The starting design was a 66-residue helical minibinder modelled against the peptide-methionine (R)-S-oxide reductase MsrB from Roseobacteraceae. Every structure here, and every gain, loss or tie, was computed rather than measured.

Target sequence: MPVEETEAAFENEFWDHWEVGIYVEATSGEPLFASYDKYDAGNGWPSFLRPIAEEKIVEVNEREHGAIRILLRSKATNRHIGYLLLDGPEPTGLIYCIKSSAIRFVPIDALPQS

Starting binder: RRRRRRRRRRRRRLEEMKEALASLSDDDKANYLDALDAIMARGENDPDEADKWYDLAEAILKKLLQ

Co-folded model of the target and the binder:
């Protein structure tokens, strides 16, 4: 995971958050991830199998400490939102590892009431 | 069969709700139009999980249309 100035693994708002709803970009409000795609990757950050819409996220290769990382940016705002990791579970093998500070949660009752 | 036909009718109803949302000209609601398209497309392309994606789209639409 990338170094984040203001949050740490297992010490950020959404790493252990499992309510039903969607995660939107903190600055634009654009929906980026659904709770149904969130899972516990064991890394202490909110992690997702895939975004709601792939075209809303830009992947950029970045060299850090001698290693290549795939940085994720919002297409709408060009803000850094996290990293794409390649050691994820089937079927994709991918982990969208997201900074809690980059997102807000919108609770949604996905089941019919009554 | 009956479940597949009901999902197709449900999908069409959700598209009508999305069009109603689009007609409201609310900037905060406009952020959701592309996401709703993607969520409903996911339900169309993944029949095993279609119900949960349609549930999510419907819940979003009901929240925004209130």
């Amino acid at each position: 995971m990338p170094v984040e100035e203001t949050e740490a693994a297992f010490e950020n708002e959404f790493w252990d958050h499992w309510e039903v709803g969607i995660y939107v970009e903190a600055t634009s409000g654009e929906p980026l991830f659904a709770s149904y795609d969130k899972y516990d990757a064991g890394n202490g950050w909110p992690s997702f199998l895939r975004p709601i819409a792939e075209e809303k996220i830009v992947e950029v290769n970045e060299r850090e400490h001698g290693a290549i990382r795939i940085l994720l940016r919002s297409k709408a705002t060009n803000r850094h939102i996290g990293y794409l990791l390649l050691d994820g579970p089937e079927p994709t093998g991918l982990i969208y590892c997201i900074k809690s500070s980059a997102i807000r949660f919108v609770p949604i009752d996905a089941l019919p009431q009554s | 069969r009956r479940r597949r036909r009901r999902r197709r009718r449900r999908r069409r109803r959700l598209e009508e709700m999305k069009e109603a949302l689009a007609s409201l000209s609310d900037d905060d609601k406009a952020n959701y139009l592309d996401a709703l398209d993607a969520i409903m497309a996911r339900g169309e392309n993944d029949p095993d999980e279609a119900d949960k994606w349609y549930d999510l789209a419907e819940a979003i639409l009901k929240k925004l249309l209130q």

The binder sat on its second and third helices. Helix 2 lay across the target's Ser28–Pro31 and Arg50–Ile52 loops, with salt bridges from binder Asp34 to target Lys56 and from binder Arg42 to target Asp37. Helix 3 covered target Tyr36, Ile22 and Ile108. Each mutant below carried changes to the binder and was compared with the parent, the best design up to that point.

Trp53→Arg replaced a helix 3 ring that rested on target Ala34 and Tyr36. In the modelled complex, this was a strongly affinity-reducing change. The arginine formed a salt bridge with target Asp37 but lay near the like charge of target Arg50. The pose shifted and binder Arg42 lost its own bridge to Asp37, so the new charge probably competed with an existing pairing.

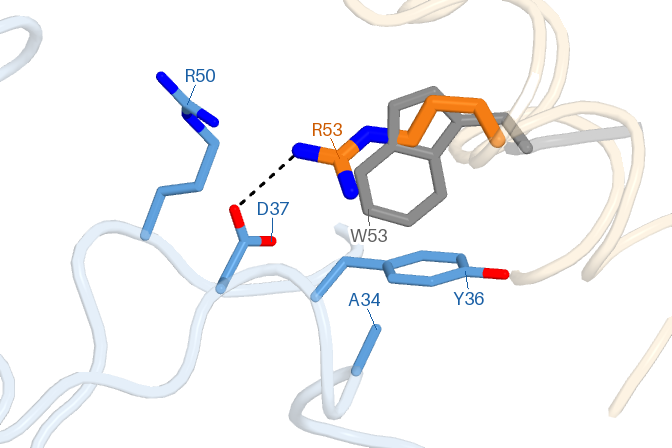
Trp53→Arg near target Ala34, Tyr36, Asp37 and Arg50, with the old side chain gray, the new one orange and target residues blue. Only one of the repeated predictions is pictured each time, with dashes for its possible hydrogen bonds; a bond that most other predictions lack is treated as absent in the text.

Ala35→Met lengthened a helix 2 side chain facing target Pro31. With it, the binder was predicted to bind far worse. No reliable pose emerged, suggesting too little room for methionine.

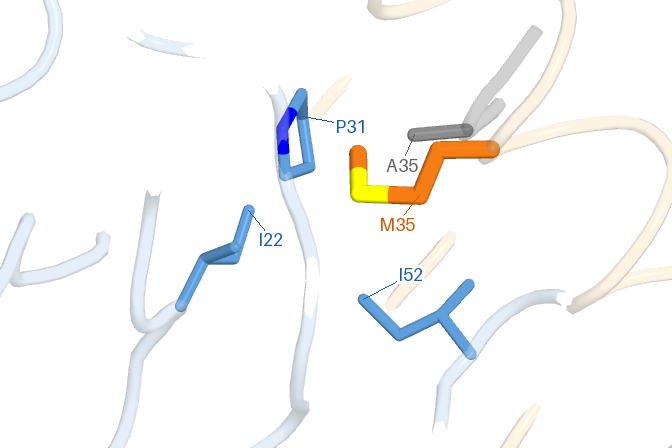
Ala35→Met beside target Ile22, Pro31 and Ile52.

Tyr32→Phe/Ala35→Tyr/Lys63→Gly altered both residues lying on target Pro31, of which Tyr32 also touched target Ile22, and removed a lysine that reached target Pro107 and Ile108. Predicted affinity fell steeply, and the placement became uncertain. Crowding at position 35 was plausible but not isolated.

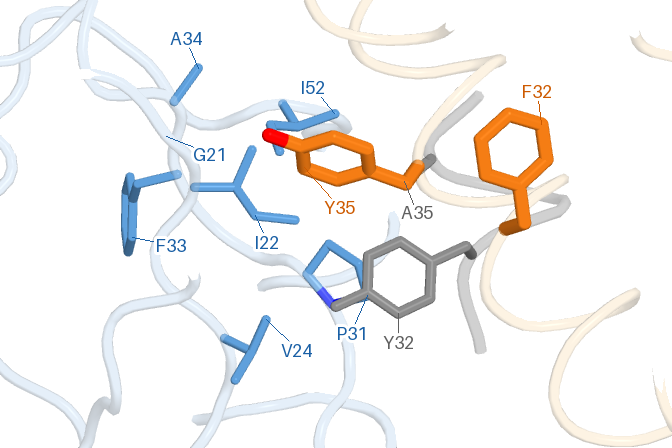
Tyr32→Phe and Ala35→Tyr laid onto the parent's pose, near target Ile22, Val24 and Pro31.

Arg42→Val/Leu56→Ala/Ile60→Val shortened three side chains. Arg42 had paired with target Asp37 and hydrogen-bonded to the backbone of target Pro51 and Ile52, while the other two covered target Tyr36, Ile22 and Ile108. The combination was computed to be strongly affinity-reducing and did not dock convincingly, perhaps because polar and nonpolar anchors went together.

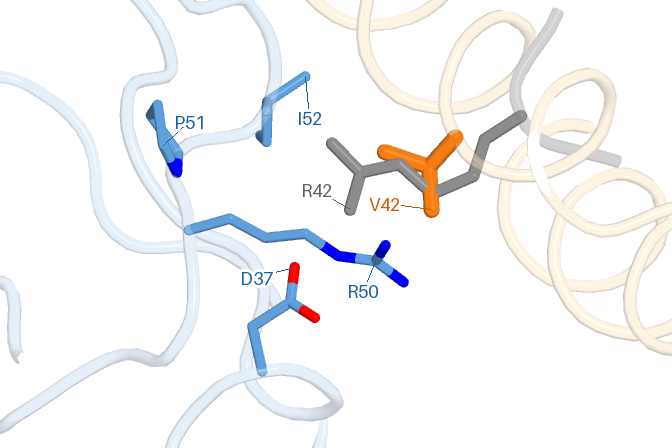
Arg42→Val laid onto the parent's pose, near target Asp37, Arg50, Pro51 and Ile52.

Asp34→Glu/Ala38→Asp/Lys52→Val changed the residues facing target Lys56, Ile52 and Tyr36, respectively. This mutant was expected to bind much worse, and had no trustworthy pose. A carboxylate against isoleucine could have been costly, though any of the changes might have contributed.

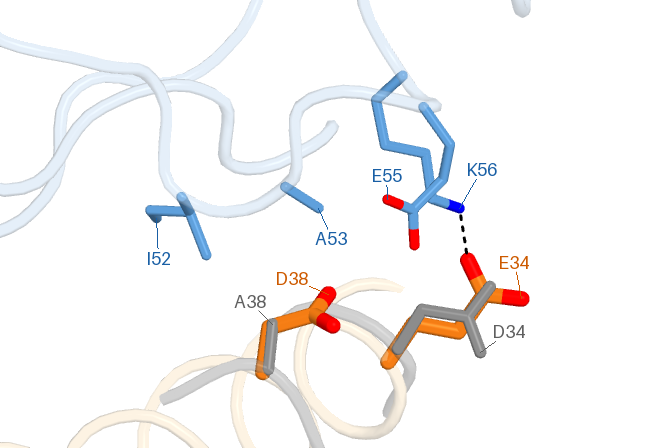
Asp34→Glu and Ala38→Asp near target Ile52, Ala53, Glu55 and Lys56.

Asp34→Trp/Lys52→Leu/Trp53→Glu replaced the partner of target Lys56 and both Lys52 and Trp53, which lay against target Tyr36. Predicted affinity dropped sharply, with no settled pose. Exchanging a ring for an acid near target Asp37 was one possible cause.

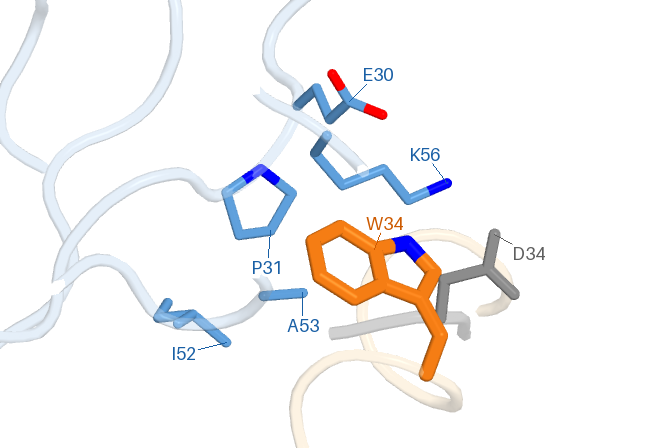
Asp34→Trp near target Glu30, Pro31, Ile52 and Lys56.

Ala35→Trp put a large ring where a methyl group had met target Pro31. The modelled change was strongly affinity-reducing, and the binder could not be placed reliably. Together with methionine, this pointed to a tight space that suited a small residue.

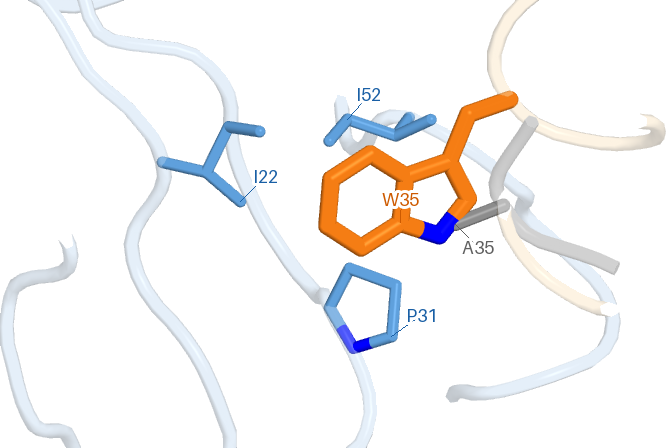
Ala35→Trp beside target Ile22, Pro31 and Ile52.

Tyr32→Trp enlarged the helix 2 aromatic lying on target Ile22 and Pro31. The binder was predicted to bind better, and this mutant became the parent. The indole kept those contacts and reached target Val24 and Val106, plausibly covering more of the nonpolar patch. Binder Asn31 lost its hydrogen bond to the backbone of target Ser28.

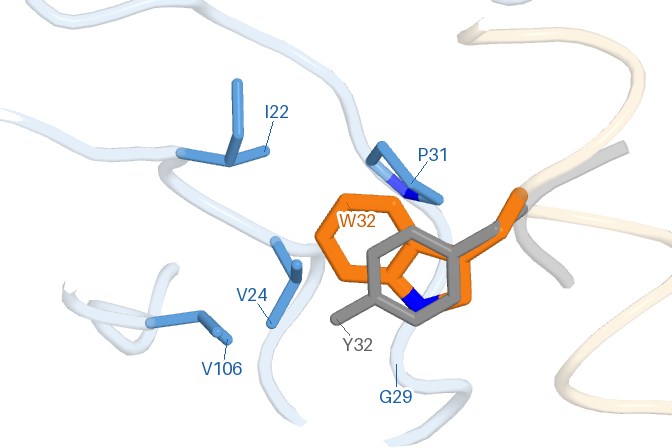
Tyr32→Trp among target Ile22, Val24, Pro31 and Val106.

Asn31→Gln extended a helix 2 amide that now leaned on target Glu30. Predicted affinity went up, and the change was kept. Glutamine hydrogen-bonded to the backbone of target Ser28 and Gly29, so the extra methylene probably brought the amide within reach of the loop. Binder Lys63 lost its bond to target Pro107.

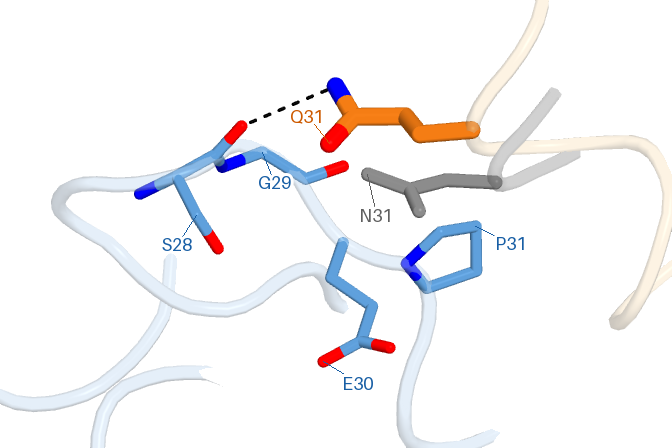
Asn31→Gln beside target Ser28, Gly29, Glu30 and Pro31.

Ile60→Val trimmed a helix 3 residue spanning target Ile22 and Ile108. In the model, this was an affinity-reducing change. Valine retained only Ile108. Binder Leu56 picked up Ile22, but binder Gln31 and Arg42 lost backbone hydrogen bonds, suggesting that a poorer fit here unsettled helix 2 as well.

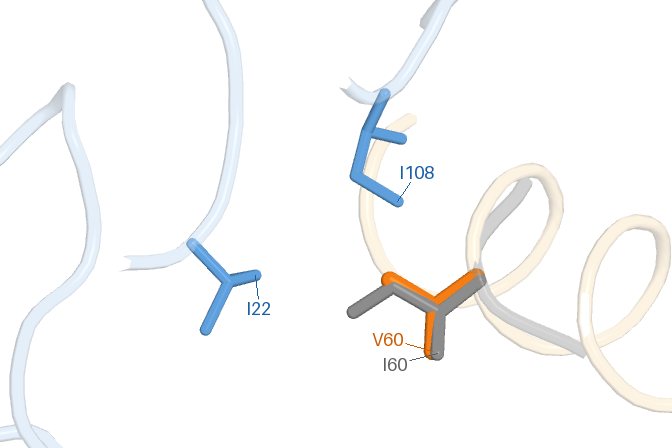
Ile60→Val beside target Ile22 and Ile108.

Ile60→Tyr placed a ring at the same contact with target Ile22 and Ile108. The binder was predicted to bind worse. Tyrosine added contacts with target Gly21 and Val106 and hydrogen bonds to the backbone of target Ile22 and Val106, while binder Gln31 lost its bond to target Gly29. The contacts did not readily explain the decline, though isoleucine may simply have fitted better than either replacement.

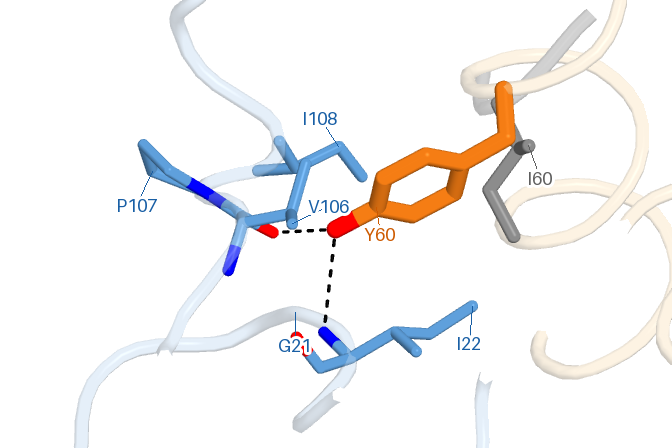
Ile60→Tyr near target Gly21, Ile22, Val106 and Ile108.

Arg10→Thr/Ile39→Arg/Asp55→Phe changed a helix 1 residue with no steady target contact, an isoleucine grazing target Ile22 and Ile52, and an aspartate bonded to the backbone of target Gln113. Predicted affinity fell a long way, leaving no credible pose. Burying a charge at position 39 was a possible reason, untested alone.

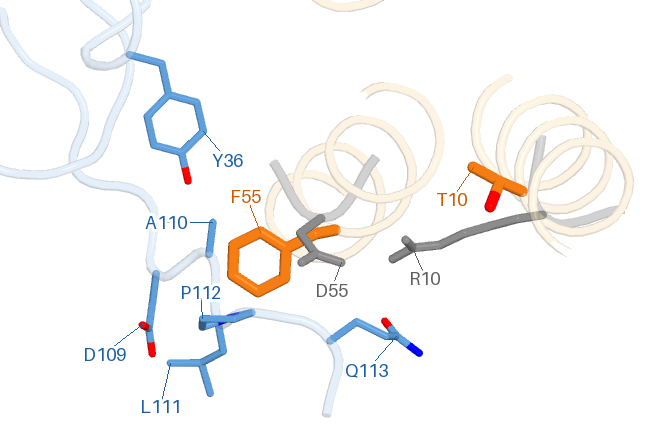
Arg10→Thr and Asp55→Phe laid onto the parent's pose, with target Tyr36 and Asp109 through Gln113.

Trp32→Tyr restored the original ring where tryptophan covered target Ile22, Val24, Pro31 and Val106. The change was computed to be roughly affinity-neutral, and tryptophan stayed. Tyrosine gave up both valines, while binder Lys63 regained its bond to target Pro107 and binder Gln31 lost its bond to target Gly29. Tryptophan's earlier advantage therefore seemed to depend on context.

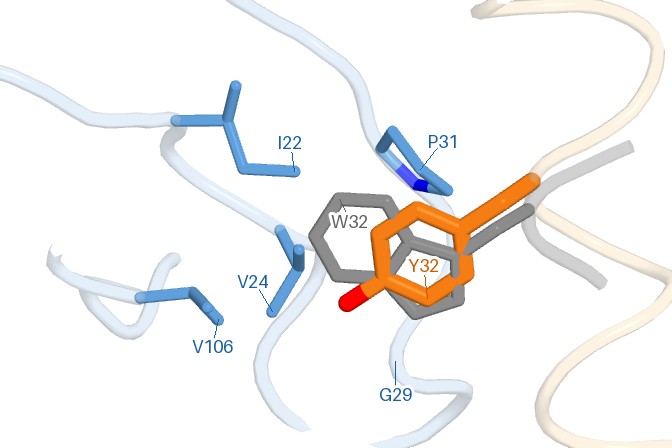
Trp32→Tyr among target Ile22, Val24, Pro31 and Val106.

Asp27→Pro/Ala41→Gln/Asp55→Gly changed two helix 2 residues without steady target contacts and removed the aspartate bonded to target Gln113. The binder was predicted to bind better, and all three changes were carried forward. Pro27 and Gln41 remained off the interface, and Gly55 only brushed target Ala110. Binder Lys63 recovered its bond to target Pro107, and binder Trp53 left target Ala34. These contacts offered no clear explanation, and no single change could be credited.

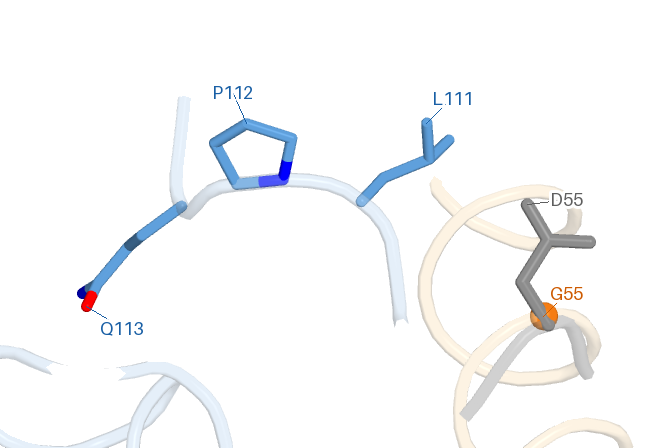
Asp55→Gly near target Leu111, Pro112 and Gln113.

Asp34→Glu/Leu56→Ser/Ala59→Arg altered the bridge to target Lys56, the leucine on target Tyr36 and Ile108, and the alanine on target Ala110. Predicted affinity went down steeply, and the pose was unresolved. Lost nonpolar contact at 56 or crowding at 59 could have contributed.

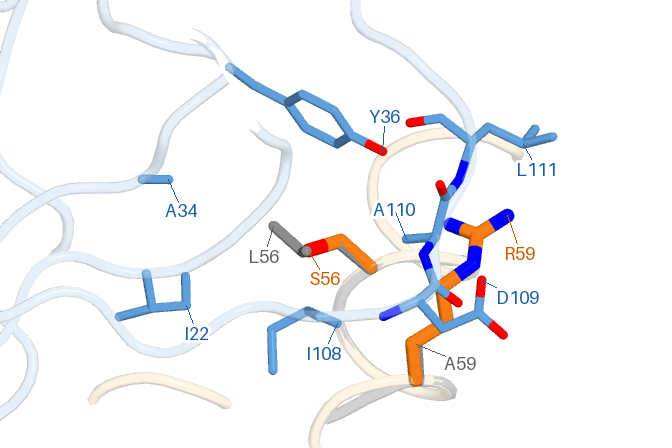
Leu56→Ser and Ala59→Arg laid onto the parent's pose, near target Tyr36, Ile108 and Ala110.

Gln31→Ala/Ile39→Ala/Ile60→Thr removed an amide then bonded to the backbone of target Ser28 and Glu30, and shrank the isoleucines on target Ile52, Ile22 and Ile108. The set was modelled as strongly affinity-reducing. No dependable pose remained, probably because both helices lost contact at once.

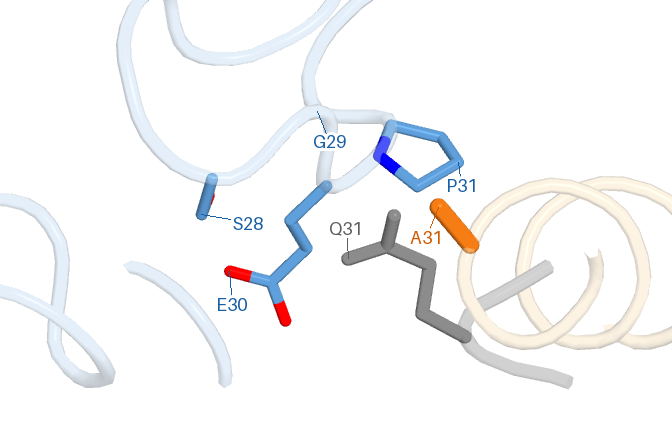
Gln31→Ala laid onto the parent's pose, beside target Ser28 through Pro31.

Lys52→Arg swapped one long cation for another against target Tyr36. The binder was expected to bind about equally well, and lysine stayed. Arginine kept the contact, suggesting that either chain could lie along the ring.

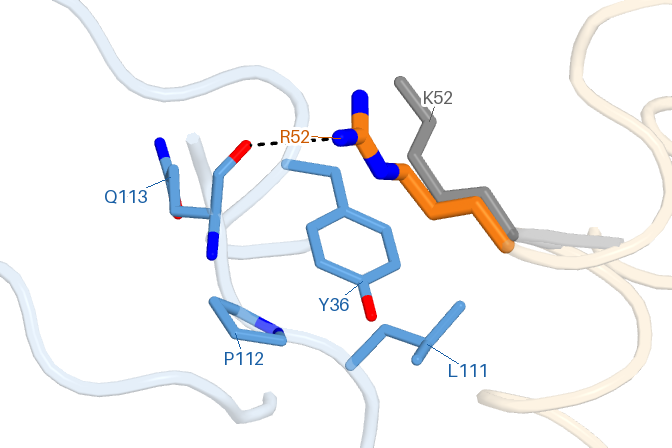
Lys52→Arg near target Tyr36, Leu111, Pro112 and Gln113.

Asp34→Asn neutralized the salt-bridge partner of target Lys56. Predicted affinity stayed about the same, and aspartate was retained. Asparagine still touched the lysine without the bridge, so the charge pairing apparently added little.

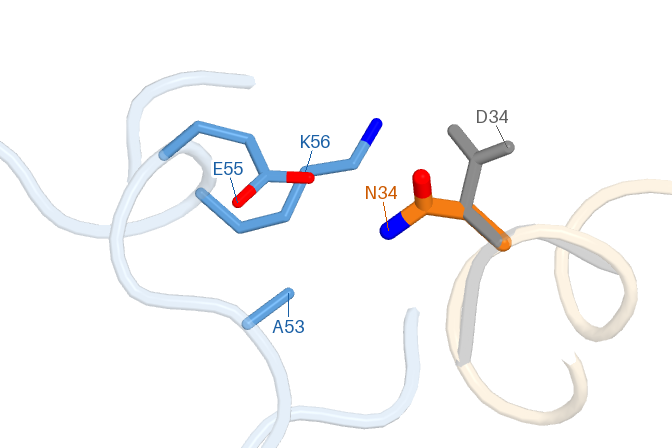
Asp34→Asn near target Ala53, Glu55 and Lys56.

Trp32→Ser removed the ring from target Ile22, Val24, Pro31 and Val106. This was computed to be a strongly affinity-reducing change, with no reliable placement. Serine was presumably too small and polar for a patch that either tyrosine or tryptophan could cover.

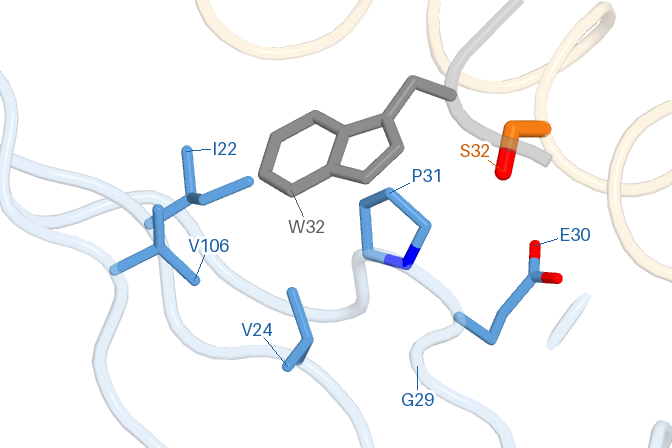
Trp32→Ser among target Ile22, Val24, Pro31 and Val106.

The best design was thus Asp27→Pro/Asn31→Gln/Tyr32→Trp/Ala41→Gln/Asp55→Gly. It had a confidently modelled interface and was predicted to bind far better than the start.

Final binder: RRRRRRRRRRRRRLEEMKEALASLSDPDKAQWLDALDAIMQRGENDPDEADKWYGLAEAILKKLLQ

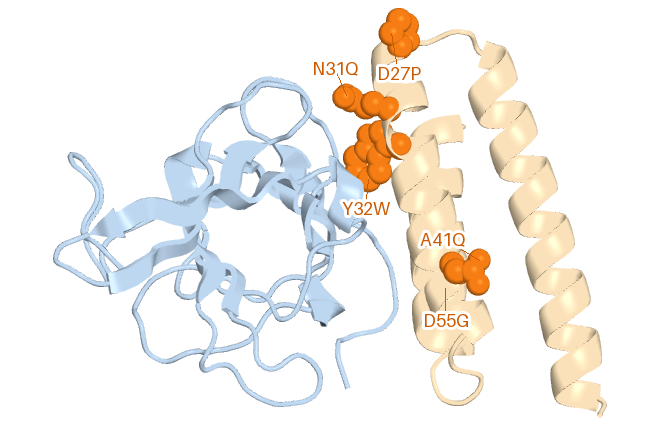
The final complex, with the target pale blue, the binder pale orange and side chains differing from the start as orange spheres.

On binder helix 2, the predictions favored a large aromatic at 32 over the target's nonpolar patch around Ile22 and Pro31, glutamine at 31 to reach the backbone of the target's Ser28 loop, and a small residue at 35. On helix 3, they favored isoleucine at 60 across target Ile22 and Ile108, and tryptophan over arginine at 53 beside target Tyr36. Binder Ala38, Ile39, Arg42 and Leu56 also carried the interface and looked worth keeping, though they were changed only in combinations. Position 34 accepted aspartate or asparagine, and position 52 lysine or arginine. The predictions argued against bulk at 35, a small polar residue at 32, valine or tyrosine at 60, and a positive charge at 53 near target Arg50.